Fitting a small helical binder to a bacterial acyltransferase

A phenylalanine sat near the start of the target chain, in a helical stretch where greasy side chains mingled with lysines and arginines. That stretch and a nearby loop formed the binding site on an acyltransferase from Bacteroidota. The binder was an 86-residue helical miniprotein.

Target sequence: MSDWIQSKFRPKLLRLAGVKIGKSHIGQGVIFDSLYPEDIEIGNKTAITFRCVIITHFMEPLPNGERDYVRGKVKIGDYVFIGAHTLITKPVTIGDYSIVAAGSVVTKDIPPCEVWGGVPAKFIKKRELDMSCINN

Starting binder: SLDYDEINRLIDKAKERLKVKGPKKVPTLAAWLEEAIKVLEELLSELQERKAGVTDPEEIAMASSVIAQTKDVLKMYRDRLAFVRQ

Predicted structure:
């Protein structure tokens, strides 16, 4: 009851932080990159379910022992479902209508209309979508 | 009261203040982050003050959740400021 009401504020507060987000569901305990929230884009009608972690900055150790931080965008399209406890640690694009199975680690782009899962996430299957059944 | 609409109004007020103070209006990224932190600290303080005057359990729960989420956003800005100052 009160939890689903409170979930309506998550996208609004994330937009305040600089995350580019449409009308989408952000579950409880989802963590976004605190250094560069503007590198996160999330479309409409997408669900990022509870305890997902999204990181947009990446450390690359150099041969001399120094560290180089590389920024990259995480773009999640429209009508995407990201299963609970998913970790996104690379700059990736997740295409529209795709599903990421719970507990996955996403390290590569996911084309539209595909189901991916695992550690690291791999292609599982193409979605069979009847577009006449999809409502806004 | 501290219902859904009133919390939205408080958040919208903070959002407008951040737009007025946008990065183009200050000399450095650090200066902008400092202004943004002030705006968010004021929002947090107001939410905490308003929650203290509320007895409805649903309103208390909603305010507590928004306070927690506001602290998360504030931490994001504070971490970024610390990083920029390194």
């Amino acid at each position: 009851m009160s939890d689903w009401i409170q979930s309506k504020f998550r996208p609004k507060l994330l937009r305040l932080a600089g995350v580019k987000i449409g009308k989408s569901h952000i579950g409880q305990g989802v963590i976004f990159d605190s250094l560069y929230p503007e590198d996160i884009e999330i479309g409409n009608k997408t669900a990022i379910t509870f305890r997902c972690v999204i990181i947009t900055h990446f450390m690359e150790p150099l041969p001399n022992g120094e560290r180089d931080y590389v920024r990259g965008k995480v773009k999640i399209g429209d009508y995407v479902f990201i299963g609970a406890h998913t970790l996104i640690t690379k700059p990736v694009t997740i295409g529209d209508y795709s599903i990421v199975a719970a507990g996955s680690v996403v390290t590569k782009d996911i084309p539209p209309c595909e189901v991916w899962g695992g550690v690291p996430a791999k292609f599982i299957k193409k979605r069979e979508l009847d577009m006449s059944c999809i409502n806004n | 009261s501290l219902d859904y609409d009133e919390i939205n109004r408080l958040i919208d007020k903070a959002k407008e203040r951040l737009k007025v103070k946008g990065p183009k209006k200050v000399p450095t990224l650090a200066a902008w982050l400092e202004e943004a932190i002030k705006v968010l600290e004021e929002l947090l303080s107001e939410l905490q003050e308003r929650k203290a005057g509320v007895t409805d359990p649903e309103e208390i729960a909603m305010a507590s959740s928004v306070i927690a989420q506001t602290k998360d956003v504030l931490k994001m800005y504070r971490d970024r400021l610390a990083f920029v100052r390194q």

All structures and effects of mutations here were inferred from computer predictions, and none was measured. Each design was made from the best one so far, the baseline, and compared with it.

With E58D, the binder was predicted to bind about as tightly as before. Neither the glutamate nor the shorter aspartate at this helix 3 position kept a steady contact with the target, so there was probably little to lose. The baseline stayed.

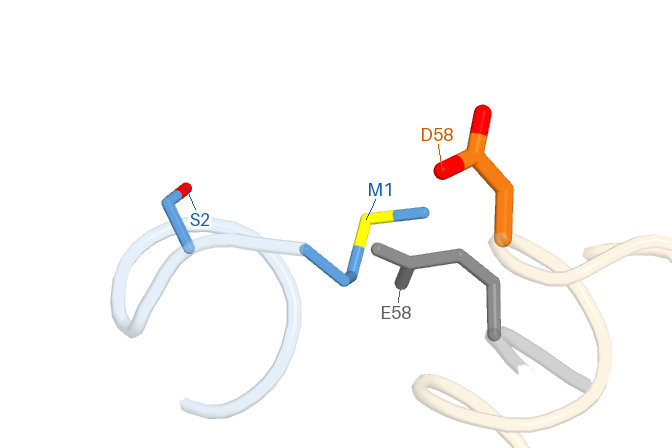
E58D near target Met1 and Ser2, with the old side chain in gray, the new one in orange and the target's residues in blue. In every panel, a dashed line is a polar contact in that particular model; the description keeps to bonds found in a majority of the models.

If I had to sum up the prediction for I7L, A61E, Y77L and R80Q in a word, it'd be worse. In helix 1, the binder's Ile7 had rested on target Phe9. In helix 3, Ala61 had no lasting contact, Tyr77 hydrogen-bonded to the backbone of target Leu16, and Arg80 formed a salt bridge with target Glu38. Leucine has no side-chain hydrogen-bond donor and glutamine has no charge, but the design had no reliable bound structure, and the mutations shared the blame.

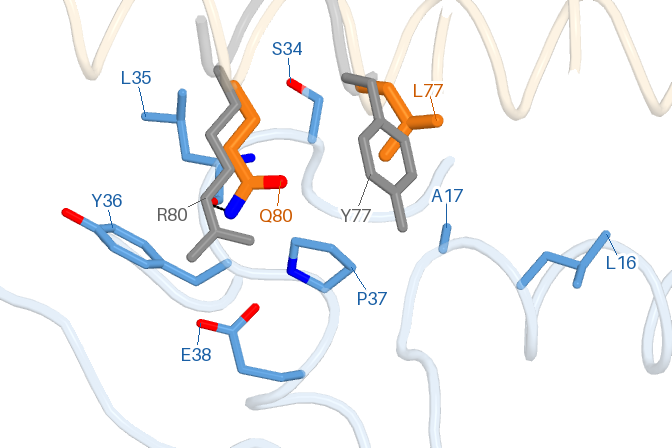
R80Q and Y77L with target Leu16, Ala17, Leu35 and Glu38.

For I11Q, the predicted binding outlook was negative. The binder's Ile11, in helix 1, had nestled against target Phe9, Lys12 and Leu13. The new placement was uncertain, but a polar amide probably suited that greasy patch poorly.

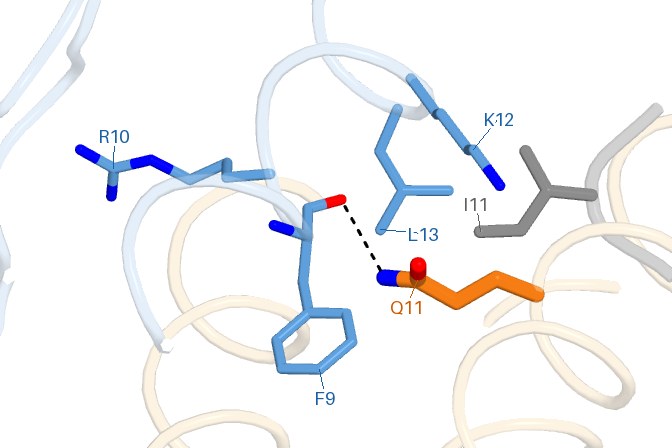
I11Q among target Phe9, Lys12 and Leu13.

The computed effect of L18Q, judged against the baseline, was a large reduction in binding. The binder's Leu18, farther along helix 1, had leaned on target Leu16. No trustworthy complex emerged, and losing one leucine pairing only partly explained so steep a drop.

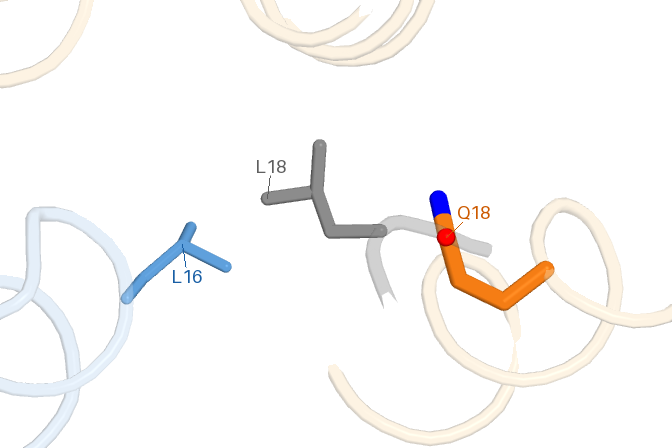
L18Q beside target Leu16, overlaid on the baseline's pose.

With R80Q as its only mutation, the binder was expected to fall far short of the baseline. Its Arg80 had lain against target Leu35 and hydrogen-bonded to that residue's backbone, while also pairing with Glu38. Glutamine is shorter and neutral, so it presumably could not do all these jobs, though its own contacts were unresolved. The contacts did not explain why the earlier design containing R80Q had suffered less.

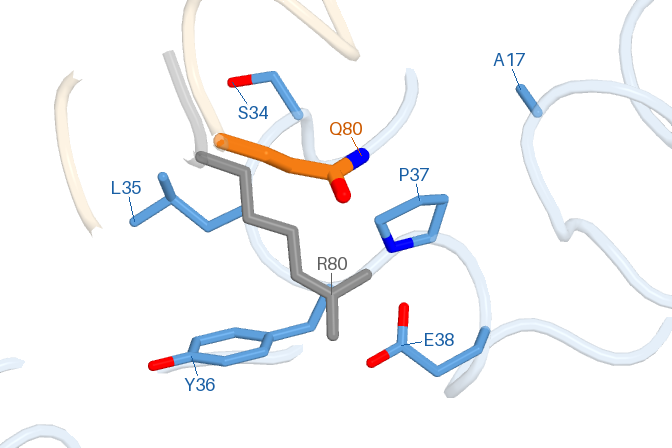
R80Q with target Ser34 through Glu38.

My guess from the prediction was that I7L, V73F, R80G and F83V greatly weakened binding. In helix 3, Val73 had fitted against target Leu13 and Ala17, where a ring might be crowded. Glycine removed the Arg80 side chain, and valine offered target Leu35 less surface than Phe83 had. With Ile7 also altered and no dependable structure, no single cause could be assigned.

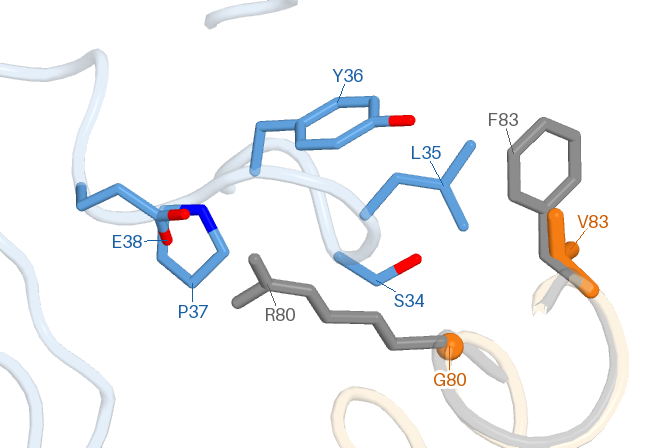
R80G and F83V near target Leu35 and Glu38, overlaid on the baseline's pose.

With I11L, V66N, T70S and D79T, the modelled binder held the target far less tightly. Its Ile11 and Val66 had both touched target Phe9, from helices 1 and 3, whereas Thr70 only grazed target Leu13 and Asp79 brushed Ser34 and Leu35. Reshaping one neighbor of the ring and making another polar may have hurt, but the fit was too uncertain to tell.

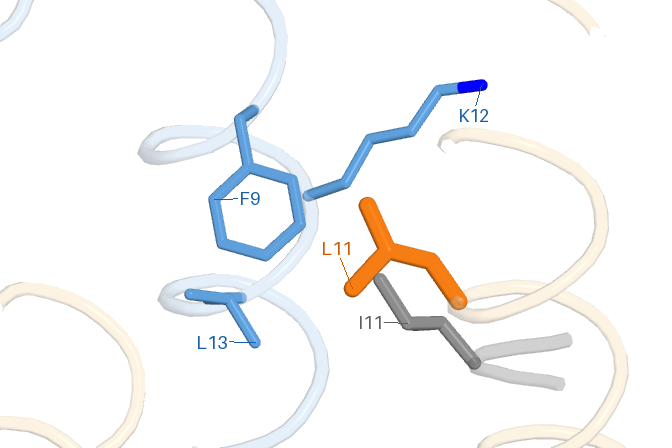
I11L with target Phe9, Lys12 and Leu13.

In a phrase, the forecast for Y4H, I11L, L40H and Q69N was much worse. Besides reshaping Ile11, these mutations replaced the binder's Tyr4, which lay on target Lys8 and Phe9, and its Leu40, which reached target Leu16 from helix 2. They also shortened Gln69, which had hydrogen-bonded to the backbone of target Arg10. Lost nonpolar surface and reach were plausible causes, with no firm structure to separate them.

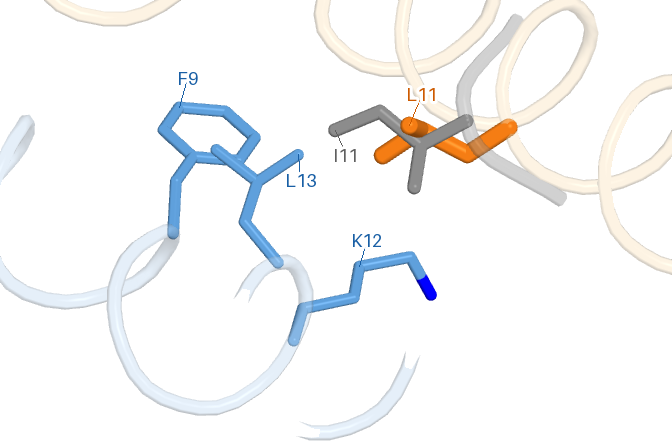
I11L against target Phe9, Lys12 and Leu13, overlaid on the baseline's pose.

For Y4F, E58H, S65T and V66R, the computed outlook was strongly negative. The binder's Tyr4 lost its hydroxyl, the uninvolved Glu58 became histidine, and Ser65, which had hydrogen-bonded to target Gln6, gained a methyl group. Arginine in place of Val66 put a long, charged side chain where target Phe9 had been. That looked an awkward match, but it was never tested alone, and the complex remained ill-defined.

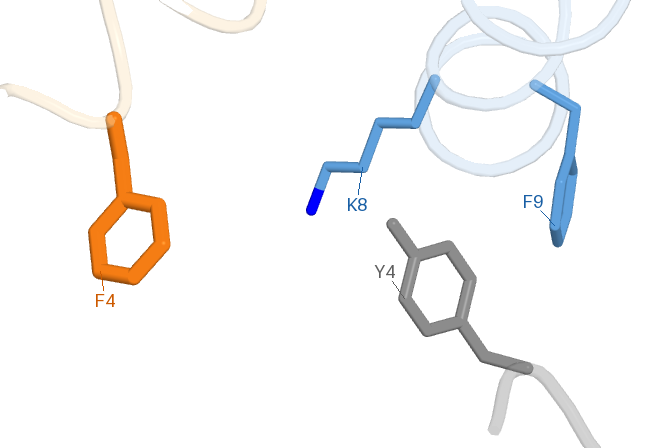
Y4F beside target Lys8 and Phe9, overlaid on the baseline's pose.

The predicted effect of I7K was a large loss of binding. The binder's Ile7 had offered a compact hydrocarbon surface to target Phe9. Lysine found no convincing arrangement, perhaps because it brought a positive charge to a nonpolar contact on an already positive helix.

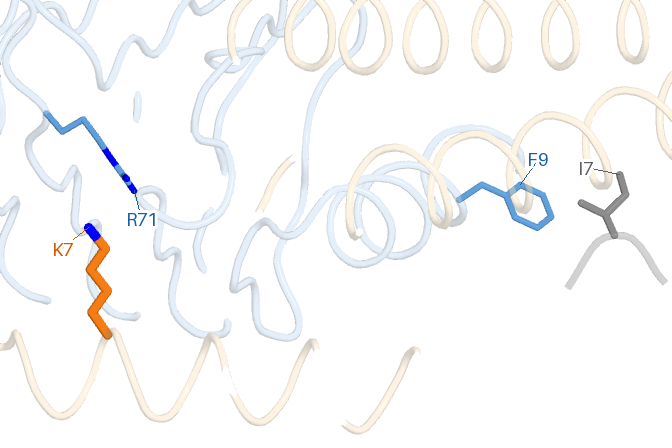
I7K with target Phe9 and Arg71, overlaid on the baseline's pose.

As long as L40N was included, the binder was expected to underperform the baseline. Leu40 had been helix 2's contact with target Leu16, and the smaller, polar asparagine probably covered it less well, although the docking was unclear. The starting binder remained the baseline.

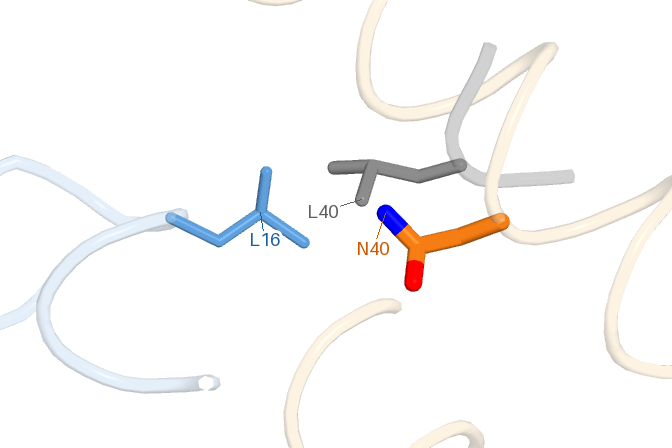
L40N facing target Leu16, overlaid on the baseline's pose.

My reading of the prediction was that K15H strengthened binding. The binder's Lys15, in helix 1, had touched target Leu16 but sat close to the like-charged Arg15. Histidine, usually neutral, kept the leucine contact and likely relieved the repulsion. The binder's Val73 also reached target Leu16. This design became the baseline.

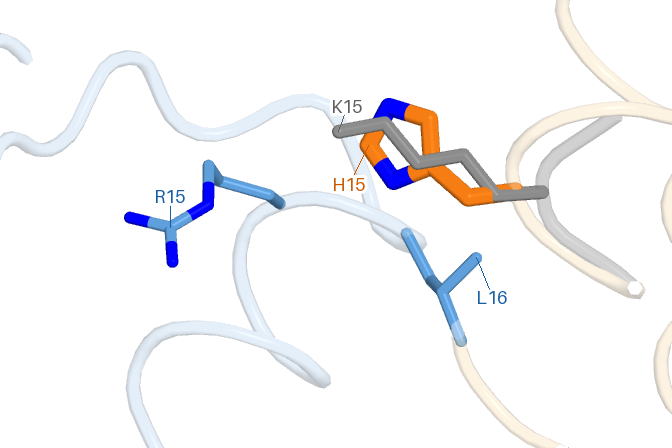
K15H with target Arg15 and Leu16.

With N8L, M62P, Y77R and F83Y, the binder was predicted to bind far more tightly. In helix 1, Asn8 had touched target Lys12, and leucine added Trp4 and Phe9. Arg77 hydrogen-bonded to the backbones of both target Leu16 and Ala17, where tyrosine had bonded only to the first. Arginine suits the end of a helix, where backbone carbonyls lack partners. The binder's His15 also gained a hydrogen bond to the backbone of target Lys12.

There were losses too. Pro62 gave up methionine's contacts with target Ile5 and Phe9, Tyr83 kept target Leu35 but lost Tyr69, and the binder's Gln69 lost its backbone hydrogen bond. No mutation could take sole credit, and all four entered the baseline.

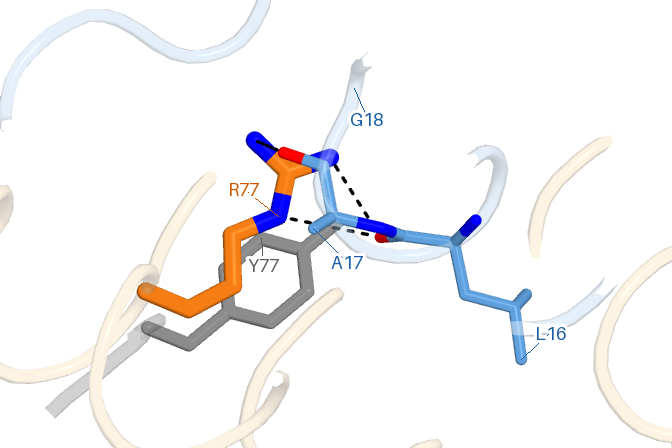
Y77R with target Leu16, Ala17 and Gly18.

Summed up briefly, the prediction for R80I was much worse. Isoleucine still touched target Leu35 and picked up Ser34, but arginine's backbone hydrogen bond, Glu38 salt bridge and Tyr36 contact vanished. Smaller contacts shifted elsewhere, including some lost by the binder's Val73. Removing a like charge near target Arg71 evidently did not compensate. Together with R80Q, this suggested that the position needed a long, positive hydrogen-bond donor. Arg80 stayed.

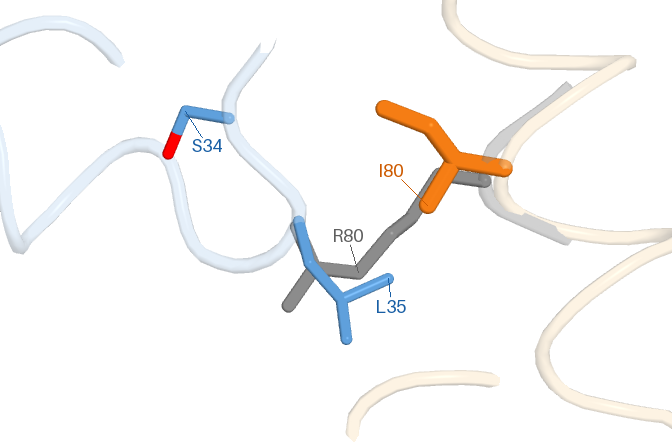
R80I near target Ser34 and Leu35, with the old binder overlaid on the new pose.

For Q69D, the modelled outlook was positive. The binder's Gln69 had rested against target Arg10 and Leu13. Aspartate let go of the leucine but formed a salt bridge with the arginine, which probably drove the gain. Farther along helix 3, Val73 reached target Leu14 and Asp79 hydrogen-bonded to target Ser34, while helix 1 shed minor contacts. Q69D joined the baseline.

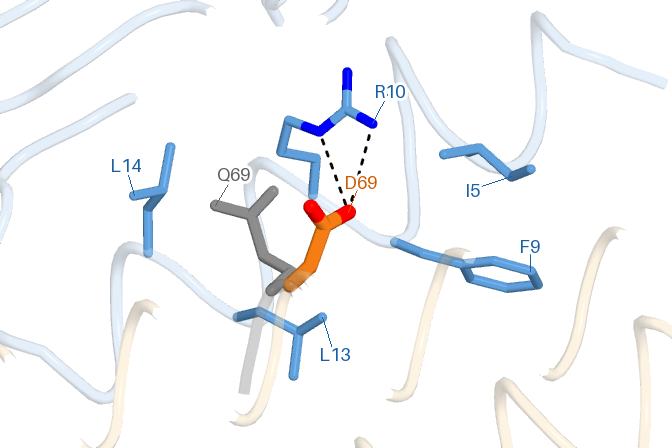
Q69D with target Arg10, Leu13 and Leu14.

The expected effect of L8I, A14T, D69V and K75S was a reduction in binding. In helix 1, Ile8 added target Phe9 to leucine's Lys8 and Lys12 contacts, and Thr14 met target Leu16 more fully than alanine had, but Ile11 slipped off Phe9. Position 75, in helix 3, stayed uninvolved. Val69 touched target Arg10 and Leu13 without the salt bridge, a likely cost that this combination could not isolate. The baseline stayed.

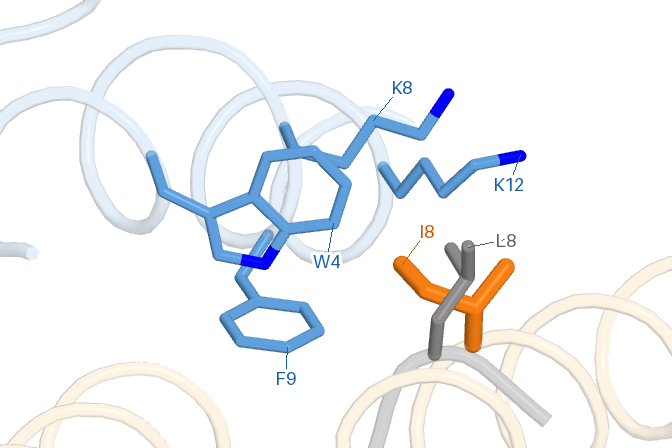
L8I with target Trp4, Lys8, Phe9 and Lys12.

The best design carried N8L, K15H, M62P, Q69D, Y77R and F83Y. It was predicted to bind far better than the starting binder, with a confidently modelled interface.

Best design: SLDYDEILRLIDKAHERLKVKGPKKVPTLAAWLEEAIKVLEELLSELQERKAGVTDPEEIAPASSVIADTKDVLKMRRDRLAYVRQ

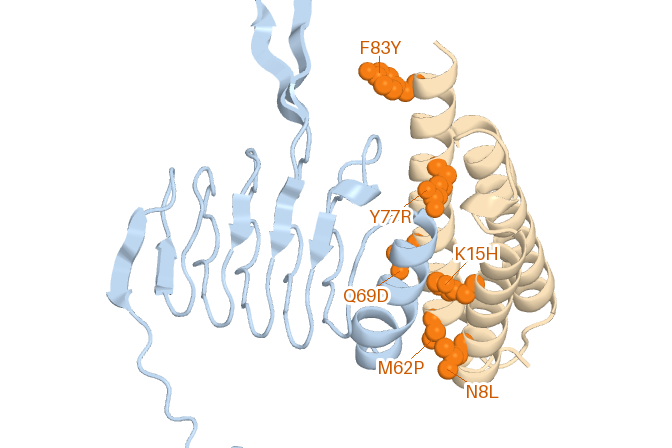
The whole final complex, with the target in pale blue, the binder in pale orange and the side chains that differ from the start as orange spheres.

The predictions favored a nonpolar core around target Phe9, Leu13 and Leu16, supplied by the binder's Ile7, Ile11 and Leu40 and supported by Tyr4, Leu8, Val66 and Val73. Leu18 was also worth keeping, though it had no steady target contact in the best design. Polar replacements at binder positions 7, 11, 18 and 40 all weakened predicted binding.

Around that core, the predictions favored matched charges: binder Asp69 for target Arg10, Asp12 for target Lys12, and histidine rather than lysine at binder position 15, beside target Arg15. The binder's Arg77 capped the target helix, though its benefit was only seen alongside other mutations. At the loop, binder Met76 and Tyr83 supplied nonpolar surface, while Arg80 tied the backbone of target Leu35 to Glu38. The things to avoid were polar groups in the core, positive charge against the target's basic residues in that helix, and trading Arg80 for a shorter, uncharged side chain.